# Substitutions in a nanobody designed against HypA

The target is hydrogenase maturation factor HypA from Cyanophyceae: MHELSLMDAVREQALEQAALHGAGRITAITLRVGSLAGVEIEALRLAHTVVMAGTIAAGSRLEIEAVSSECLCAACEQPFAARDGCCECPRCGRISRELLRGRELQLTSLDLD

The starting nanobody, numbered sequentially rather than by an antibody scheme, is: QVQLVQSGGGLVQAGGSLRLSCAASVRFYSINDMGWYRQAPGKQRELVADISRSGSTDYADSGKGRFTISRDNAKNTVYLQMNRLKPEDTAVYYCHAIIYSGIRIQAWGQGTQVTVSS

The predicted pose of the binder on its target:
Amino acid sequence: MHELSLMDAVREQALEQAALHGAGRITAITLRVGSLAGVEIEALRLAHTVVMAGTIAAGSRLEIEAVSSECLCAACEQPFAARDGCCECPRCGRISRELLRGRELQLTSLDLD
Amino acid sequence: QVQLVQSGGGLVQAGGSLRLSCAASVRFYSINDMGWYRQAPGKQRELVADISRSGSTDYADSGKGRFTISRDNAKNTVYLQMNRLKPEDTAVYYCHAIIYSGIRIQAWGQGTQVTVSS
Repeated sequence: MHELSLMDAVREQALEQAALHGAGRITAITLRVGSLAGVEIEALRLAHTVVMAGTIAAGSRLEIEAVSSECLCAACEQPFAARDGCCECPRCGRISRELLRGRELQLTSLDLD
Repeated sequence: QVQLVQSGGGLVQAGGSLRLSCAASVRFYSINDMGWYRQAPGKQRELVADISRSGSTDYADSGKGRFTISRDNAKNTVYLQMNRLKPEDTAVYYCHAIIYSGIRIQAWGQGTQVTVSS
């Protein structure tokens, strides 16, 4: 599952940070997730439960900070908000191929114990 | 080990005072923010006060004017002086610290009970 592989990478980062700080437990993990990141939030939550089992992050809370997507219209030279995963410029109707933000999947915070 | 170790708390009469202390482990070389949260039964954990490394403070309205936060950067220790305590201040108080290490690292103390009797 795509979300399992993404969560594996999150786990590696989280465990590295926990080790750096000598932590015995991870109690919360915060991810920043763009609306165009190609992930389903509920699948990420299931993946989190599976991937963190048996680690110091078992039973941790998963906090997701959603990020709206923004595209740049090359013709209008103006940014616009992506709607429903679509980068169609509301001014000229052209499809933008330049995404300014919205594909993020980043570990942004850990709560350690 | 990442640890915040709290001391202080206990039972006090309304109008009394308590001082809470929280010492961070020696592994917190660059603690950015320290502070206190509290949680009463059936309520969400709420900010009480925080203090930056430079001494800039922020207080929740519920304790403003009665509570004073301070820190000793050399000891990685934060203090909360609570005066004119009210029964409404009864809660478990949690020490909190934030470290920036590429990402935001948050650490929490074990909690200490403060009980204010009328």

All structures and effects described here are computed predictions, plausible but untested by experiment.

## The CDR3 loop

Round 1. What happens when the binder's CDR3 loop takes Ser101 to Lys, Arg104 to Ser and Ile105 to Thr?

Result: Binding is predicted to diminish sharply, so the starting design remains the reference, the best design so far. There, Ser101 hydrogen-bonds to target Gln17 and His21, Arg104 pairs its backbone with a target strand, and Ile105 rests against target His21, Leu110 and Leu112. The variant cannot be placed reliably. Polar threonine may suit those leucines poorly.

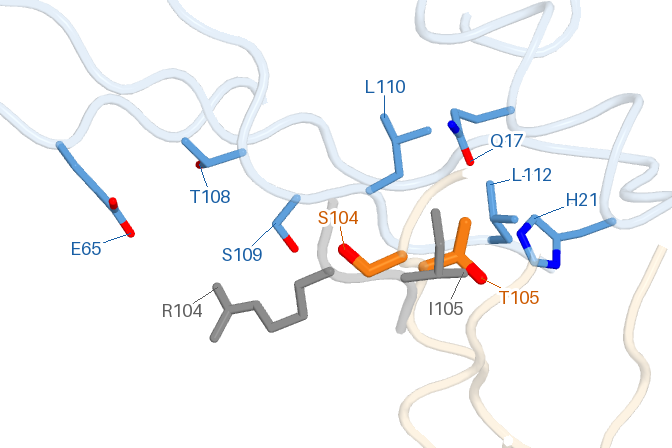
Arg104 to Ser and Ile105 to Thr, overlaid on the earlier pose near target Ser109 and Leu110, with old side chains gray, new ones orange and target residues blue. Throughout, dashed lines are the polar contacts of just the one model drawn; the description keeps to bonds found in a majority of the models.

Round 2. How does the binder fare with Ile99 to Thr, Arg104 to Thr and Ala107 to Ile?

Result: The trio is predicted to boost binding and becomes the reference. Positions 99 and 107 still only graze the target, and Thr104 keeps the backbone bonds to target Thr108 and Leu110. Binder Trp108 gains a backbone bond with target Leu112, while Ser101 loses its bond to target His21. Longer strand pairing may explain the gain.

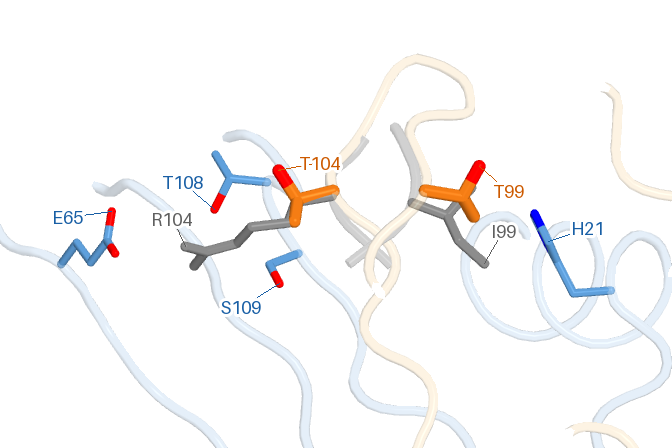
Arg104 to Thr and Ile99 to Thr, with target His21, Thr108 and Ser109.

Round 3. What follows from Ser101 to Tyr with Ile105 to Leu?

Result: Predicted binding diminishes greatly, and the reference stands. Ser101 had hydrogen-bonded to target Gln17, and Ile105 had nestled between the target's helix (Gln17, His21) and strand (Leu110, Leu112). Shape may matter in that space, but the variant has no dependable placement to inspect.

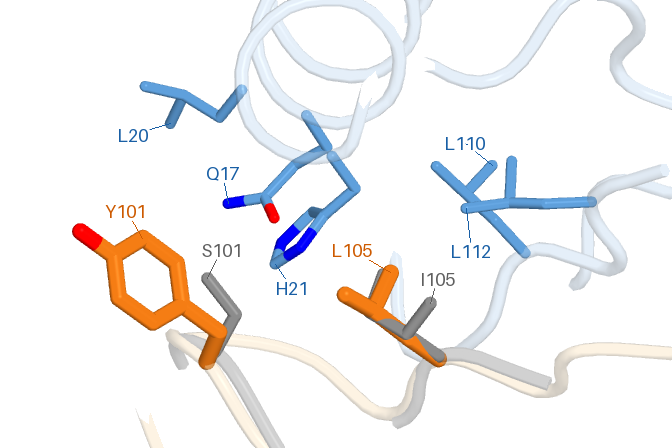
Ile105 to Leu and Ser101 to Tyr, near target Gln17, His21 and Leu110.

Round 4. What do Thr99 to Asp, Ile103 to Met and Ile107 to Pro do together?

Result: They are predicted to diminish binding severely and are dropped. Of the replaced residues, Ile103 is the most engaged, touching target Gln17, Leu107, Thr108 and Leu110. The new contacts are uncertain. Methionine might fit that patch poorly, or proline might distort the paired backbone.

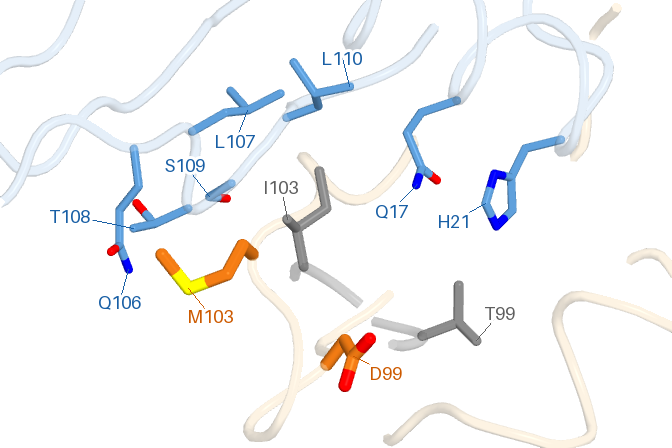
Ile103 to Met and Thr99 to Asp, overlaid on the earlier pose beside target Gln17, His21 and Leu107.

Round 5. What about Ser101 to Phe, Ile103 to Leu and Ile107 to Val?

Result: Modelled binding diminishes steeply, leaving the reference unchanged. Phenylalanine lacks the hydroxyl that Ser101 offers target Gln17, and leucine reshapes the side chain lying against target Leu107. Either could matter, but no trustworthy bound arrangement emerges.

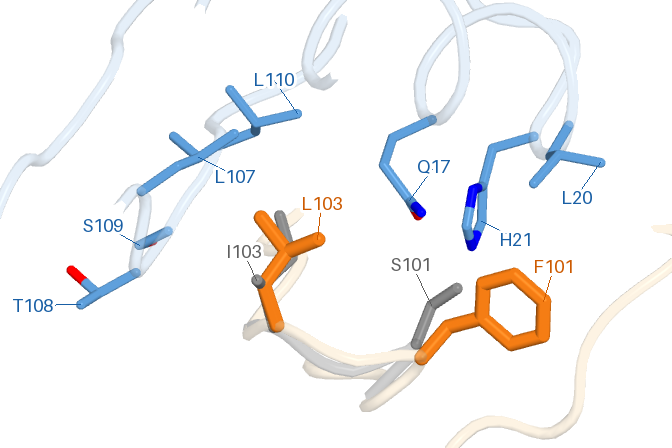
Ile103 to Leu and Ser101 to Phe, with target Gln17, His21 and Leu107.

## The target helix around His21

Round 6. What does Thr99 to Lys do alone?

Result: It is predicted to diminish binding, so Thr99 stays. Threonine only brushes target His21, whereas lysine lies against it without forming a hydrogen bond. The added contact may not repay the cost of confining a flexible, charged side chain.

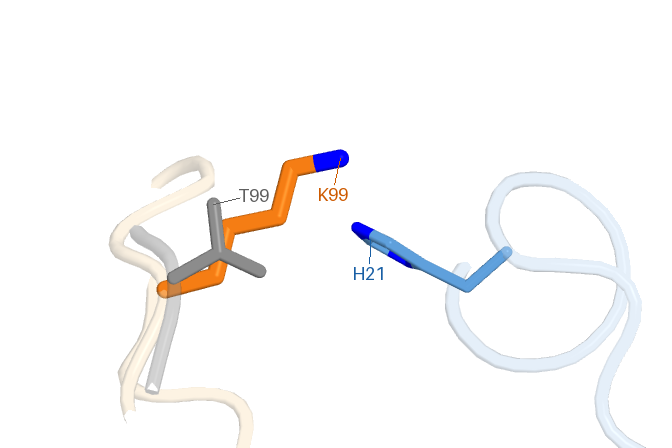
Thr99 to Lys, beside target His21.

Round 7. How do Ser101 to Asp and Ile105 to Leu compare with the reference?

Result: Expected binding diminishes, and neither is kept. Asp101 gains a hydrogen bond to target His21 but loses serine's side-chain bond to target Gln17. Leu105 still touches target His21 and Leu110 but lets go of Gln17 and Leu112, suggesting that isoleucine's branching spans helix and strand better.

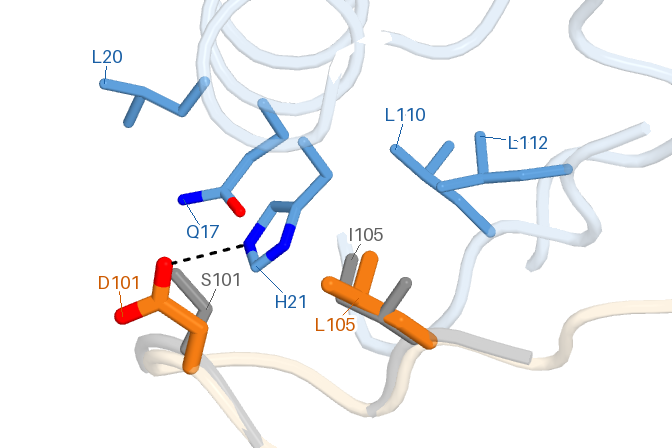
Ile105 to Leu and Ser101 to Asp, among target Gln17, His21, Leu110 and Leu112.

## The target strand from Thr108 to Leu112

Round 8. What is the effect of Thr104 to Tyr?

Result: Tyrosine is predicted to diminish binding and is set aside. Both residues make the same backbone bonds with target Thr108 and Leu110, and both lean on target Ser109. The contacts do not explain the loss.

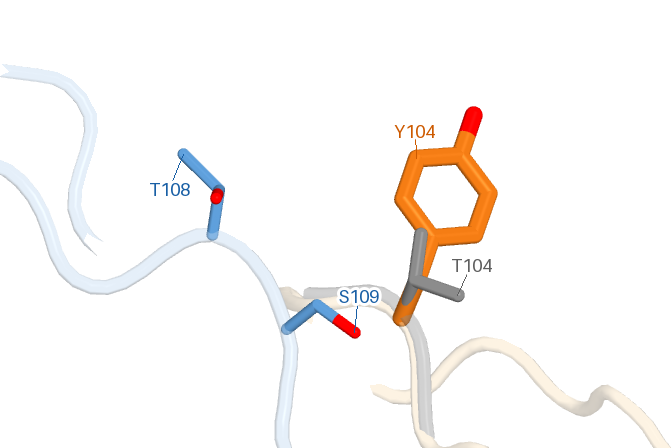
Thr104 to Tyr, next to target Thr108 and Ser109.

Round 9. What comes of Tyr29 to Phe, in CDR1, with Ile107 to Trp?

Result: A boost in binding is predicted, and both enter the reference. Ile107 hardly reaches target Leu112, but tryptophan's broad ring settles against both Leu112 and His21 of the target. Position 29 makes no lasting contact before or after, and binder Trp108 loses its backbone bond to target Leu112. The new packing is a plausible cause, though it is not tested alone.

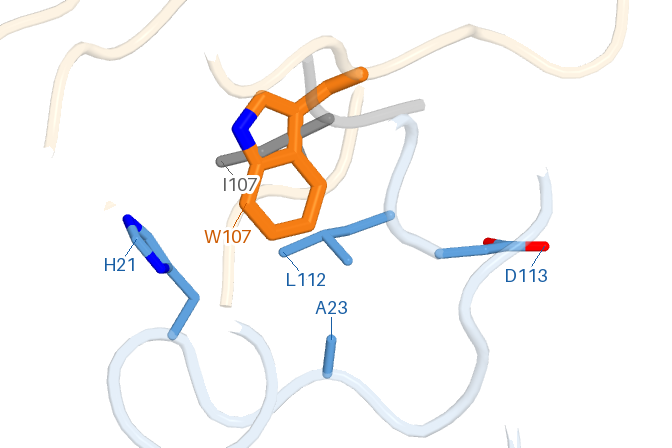
Ile107 to Trp, with target His21, Ala23 and Leu112.

Round 10. Where do Ser101 to Arg, Ile105 to Val and Trp107 to Tyr lead?

Result: The set is predicted to diminish binding greatly and is discarded. It removes the serine that bonds to target Gln17 and shrinks two side chains that cover target His21 and Leu112. Looser packing is possible, but the variant's position on the target is unresolved.

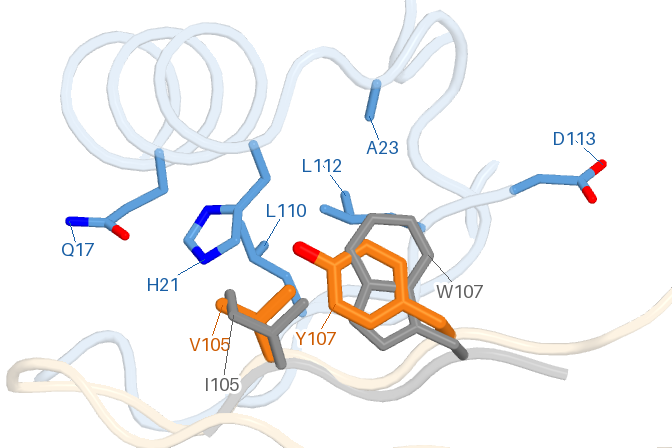
Ile105 to Val and Trp107 to Tyr, near target His21, Leu110 and Leu112.

Round 11. What happens with Thr104 to Arg, a return to the starting residue?

Result: Arginine is predicted to boost binding and is carried forward. It preserves threonine's backbone pairing and adds a side-chain hydrogen bond to target Ser109, which may account for the gain. This hints that round 2 owed its improvement to the other substitutions.

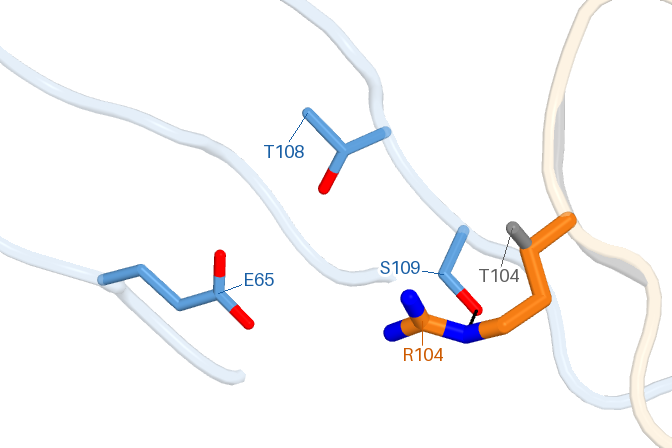
Thr104 to Arg, with target Glu65, Thr108 and Ser109.

## Polar contacts across helix and strand

Round 12. How does the binder respond to Thr99 to His and Ser101 to Tyr?

Result: Predicted binding is about level, and the reference is retained. His99 presses against target His21, while Tyr101 trades serine's side-chain bond to target Gln17 for contact with target Leu20 and His21. Binder Gln1 also loses a backbone bond to target His21. Gains and losses may cancel, and tyrosine at 101 appears tolerable here, with Ile105 intact.

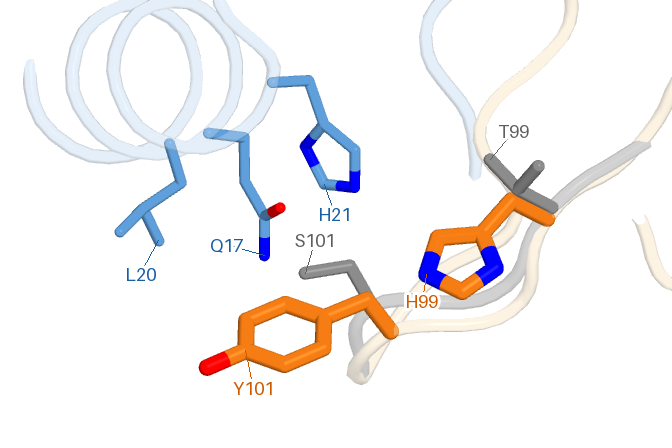
Ser101 to Tyr and Thr99 to His, along target Gln17, Leu20 and His21.

Round 13. What do Arg104 to Lys and Gln106 to Glu bring?

Result: Binding is expected to diminish drastically, so both are dropped. In the reference, Arg104 hydrogen-bonds to target Ser109, and binder Gln106 to target Ser109 and Asp111. Glutamate would put a negative charge beside that aspartate. Repulsion is a reasonable inference, although the variant finds no convincing placement.

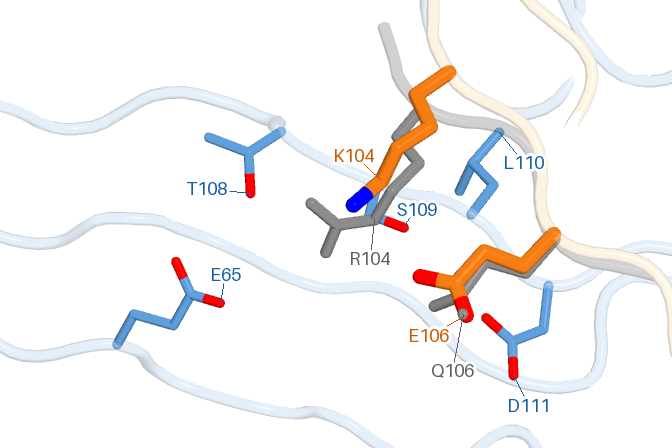
Arg104 to Lys and Gln106 to Glu, overlaid on the earlier pose by target Ser109 and Asp111.

Round 14. What if Ser101 to Asp, Gln106 to Arg and Trp107 to Ala are combined?

Result: The combination is predicted to diminish binding and is not adopted. Asp101 leaves target Gln17 for His21. Arg106 keeps the backbone pairing but loses glutamine's side-chain hydrogen bonds, and forms no salt bridge with target Asp111. Alanine gives up tryptophan's packing against target His21 and Leu112. Any of these losses could contribute.

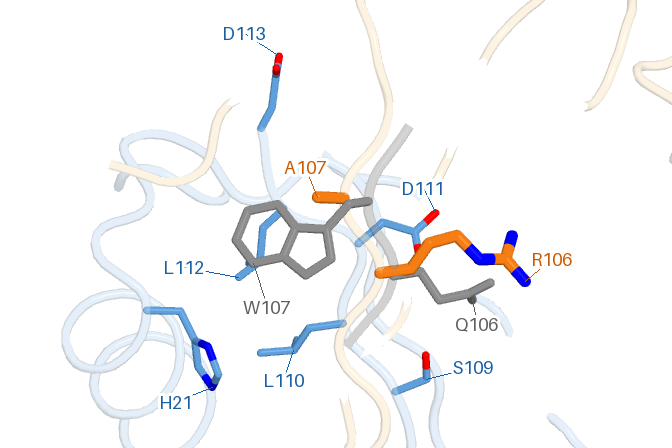
Gln106 to Arg and Trp107 to Ala, with target His21, Asp111 and Leu112.

Round 15. How do Thr99 to Ser, Ile103 to Val and Gln106 to His fare?

Result: Computed binding diminishes, and the reference holds. Ser99, like threonine, skims target His21. The shorter Val103 loses touch with target Thr108, Ser109 and Leu110, and His106 lacks glutamine's bonds to target Ser109 and Asp111. Binder Arg104 also loses its bonds to that serine, suggesting a looser hold along the strand.

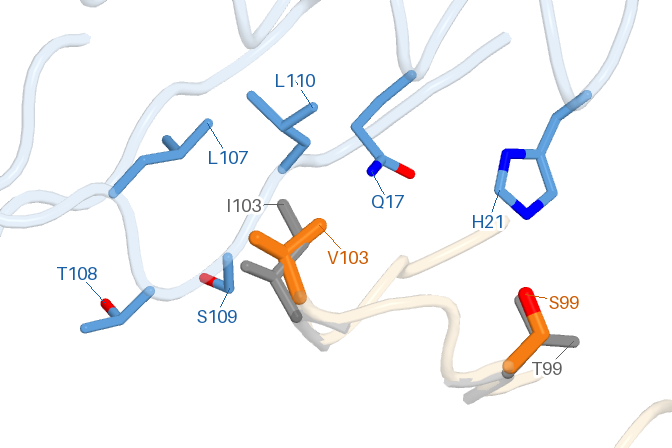
Ile103 to Val and Thr99 to Ser, near target Gln17, His21 and Leu107.

Round 16. What follows from Asn32 to Asp, Thr99 to Arg and Gln106 to Arg?

Result: Together they are predicted to boost binding, giving a new reference. Arg99 hydrogen-bonds to target His21, which threonine scarcely reached. Arg106 exchanges glutamine's side-chain bonds for a salt bridge with target Asp111, while position 32 stays without a stable target contact. Binder Ile105 gains contact with target Gln17, and binder Gln1 loses its bond to target His21. The arginines' polar contacts may drive the gain, but neither is isolated.

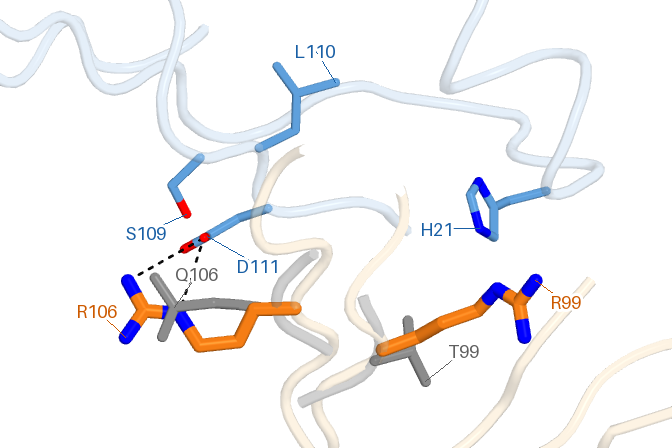
Gln106 to Arg and Thr99 to Arg, with target His21, Ser109 and Asp111.

Round 17. What about Ile103 to Val, Arg104 to Lys and Trp107 to Ile?

Result: Predicted binding diminishes sharply, and none is kept. Val103 picks up target Ser109 but loses Thr108 and Leu110. Lys104 lacks arginine's side-chain bond to target Ser109, and Ile107 leaves target His21 and only grazes Leu112. Backbone pairing at 104 survives, so it seems insufficient without the surrounding side-chain contacts.

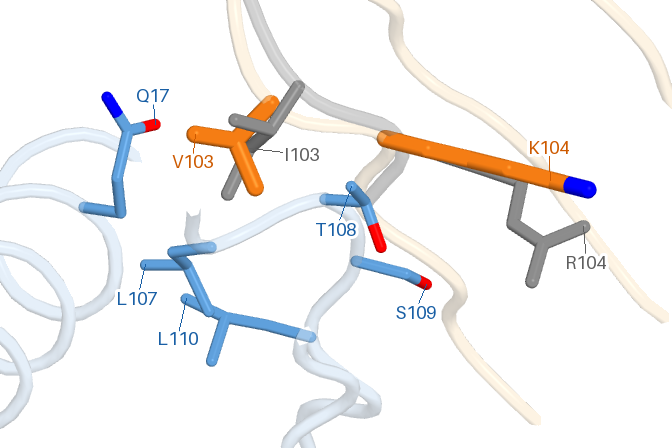
Ile103 to Val and Arg104 to Lys, beside target Gln17 and Leu107 through Leu110.

Round 18. What changes with Phe29 to Leu, Arg104 to Lys and Arg106 to Tyr?

Result: Binding is predicted to stay much the same, so the reference remains. Phe29 now touches target His21, and leucine does likewise. Lys104 loses the hydrogen bonds to target Ser109. Tyr106 gives up the salt bridge but lies across target Ser109 and Asp111 with its backbone bonds intact, and that packing may compensate.

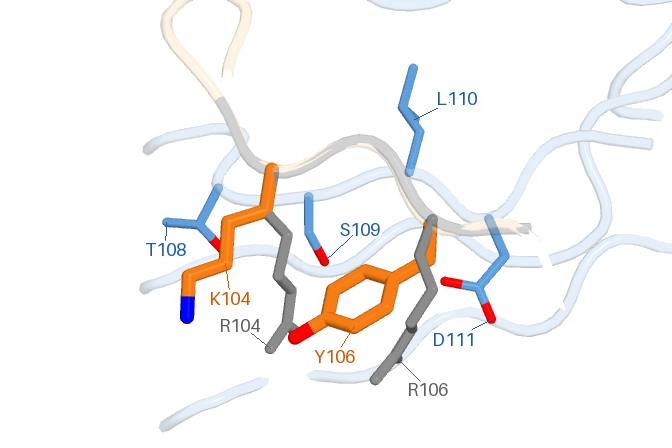
Arg106 to Tyr and Arg104 to Lys, along target Thr108 through Asp111.

Round 19. What does Arg99 to Asn do alone?

Result: Modelled binding is essentially unchanged, and Arg99 stays. Both side chains hydrogen-bond to target His21. Taken with lysine's showing in round 6, this suggests that the bond matters more than positive charge.

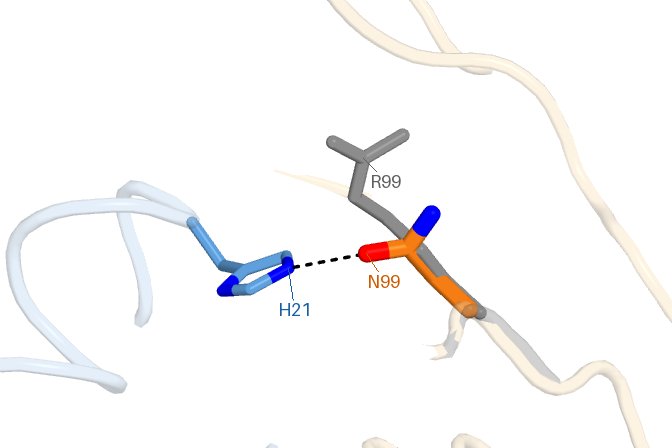
Arg99 to Asn, beside target His21.

## The whole interface

The best design is the one from round 16: QVQLVQSGGGLVQAGGSLRLSCAASVRFFSIDDMGWYRQAPGKQRELVADISRSGSTDYADSGKGRFTISRDNAKNTVYLQMNRLKPEDTAVYYCHAIRYSGIRIRWWGQGTQVTVSS

It differs from the start by Tyr29 to Phe, Asn32 to Asp, Ile99 to Arg, Gln106 to Arg and Ala107 to Trp, which together are predicted to boost binding greatly. Its interface is modelled with confidence.

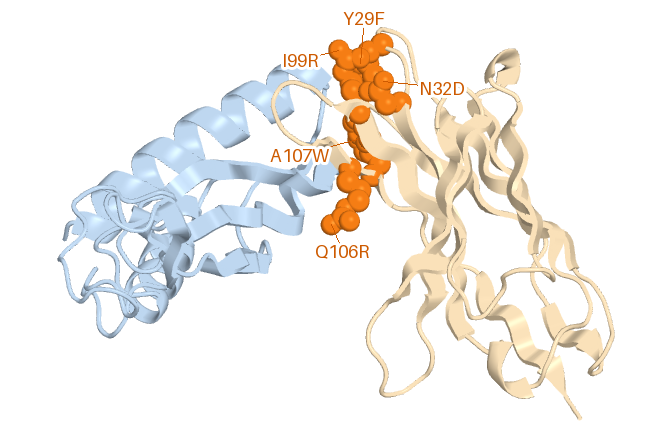
The final complex, with the target pale blue, the binder pale orange and side chains that differ from the start as orange spheres.

The predictions favor a CDR3 that runs alongside the target strand, pairing the backbone of binder positions 104 and 106 with target Thr108, Leu110 and Leu112. Hydrophobic side chains bridge that strand and the target helix, with Ile103, Ile105 and Trp107 the preferred set.

Around this core, they favor arginine at 104 to bond with target Ser109, and arginine or asparagine at 99 to bond with target His21. Serine suits position 101 beside target Gln17, and arginine suits 106 opposite target Asp111, which binder Trp108 also hydrogen-bonds. Tyrosine is tolerated at 101 or 106 in some combinations.

The predictions disfavor lysine at 99 and tyrosine at 104, each tested alone. On the less direct evidence of combined substitutions, they also argue against placing an acidic residue opposite target Asp111, shrinking Trp107, or shortening or reshaping Ile103 and Ile105.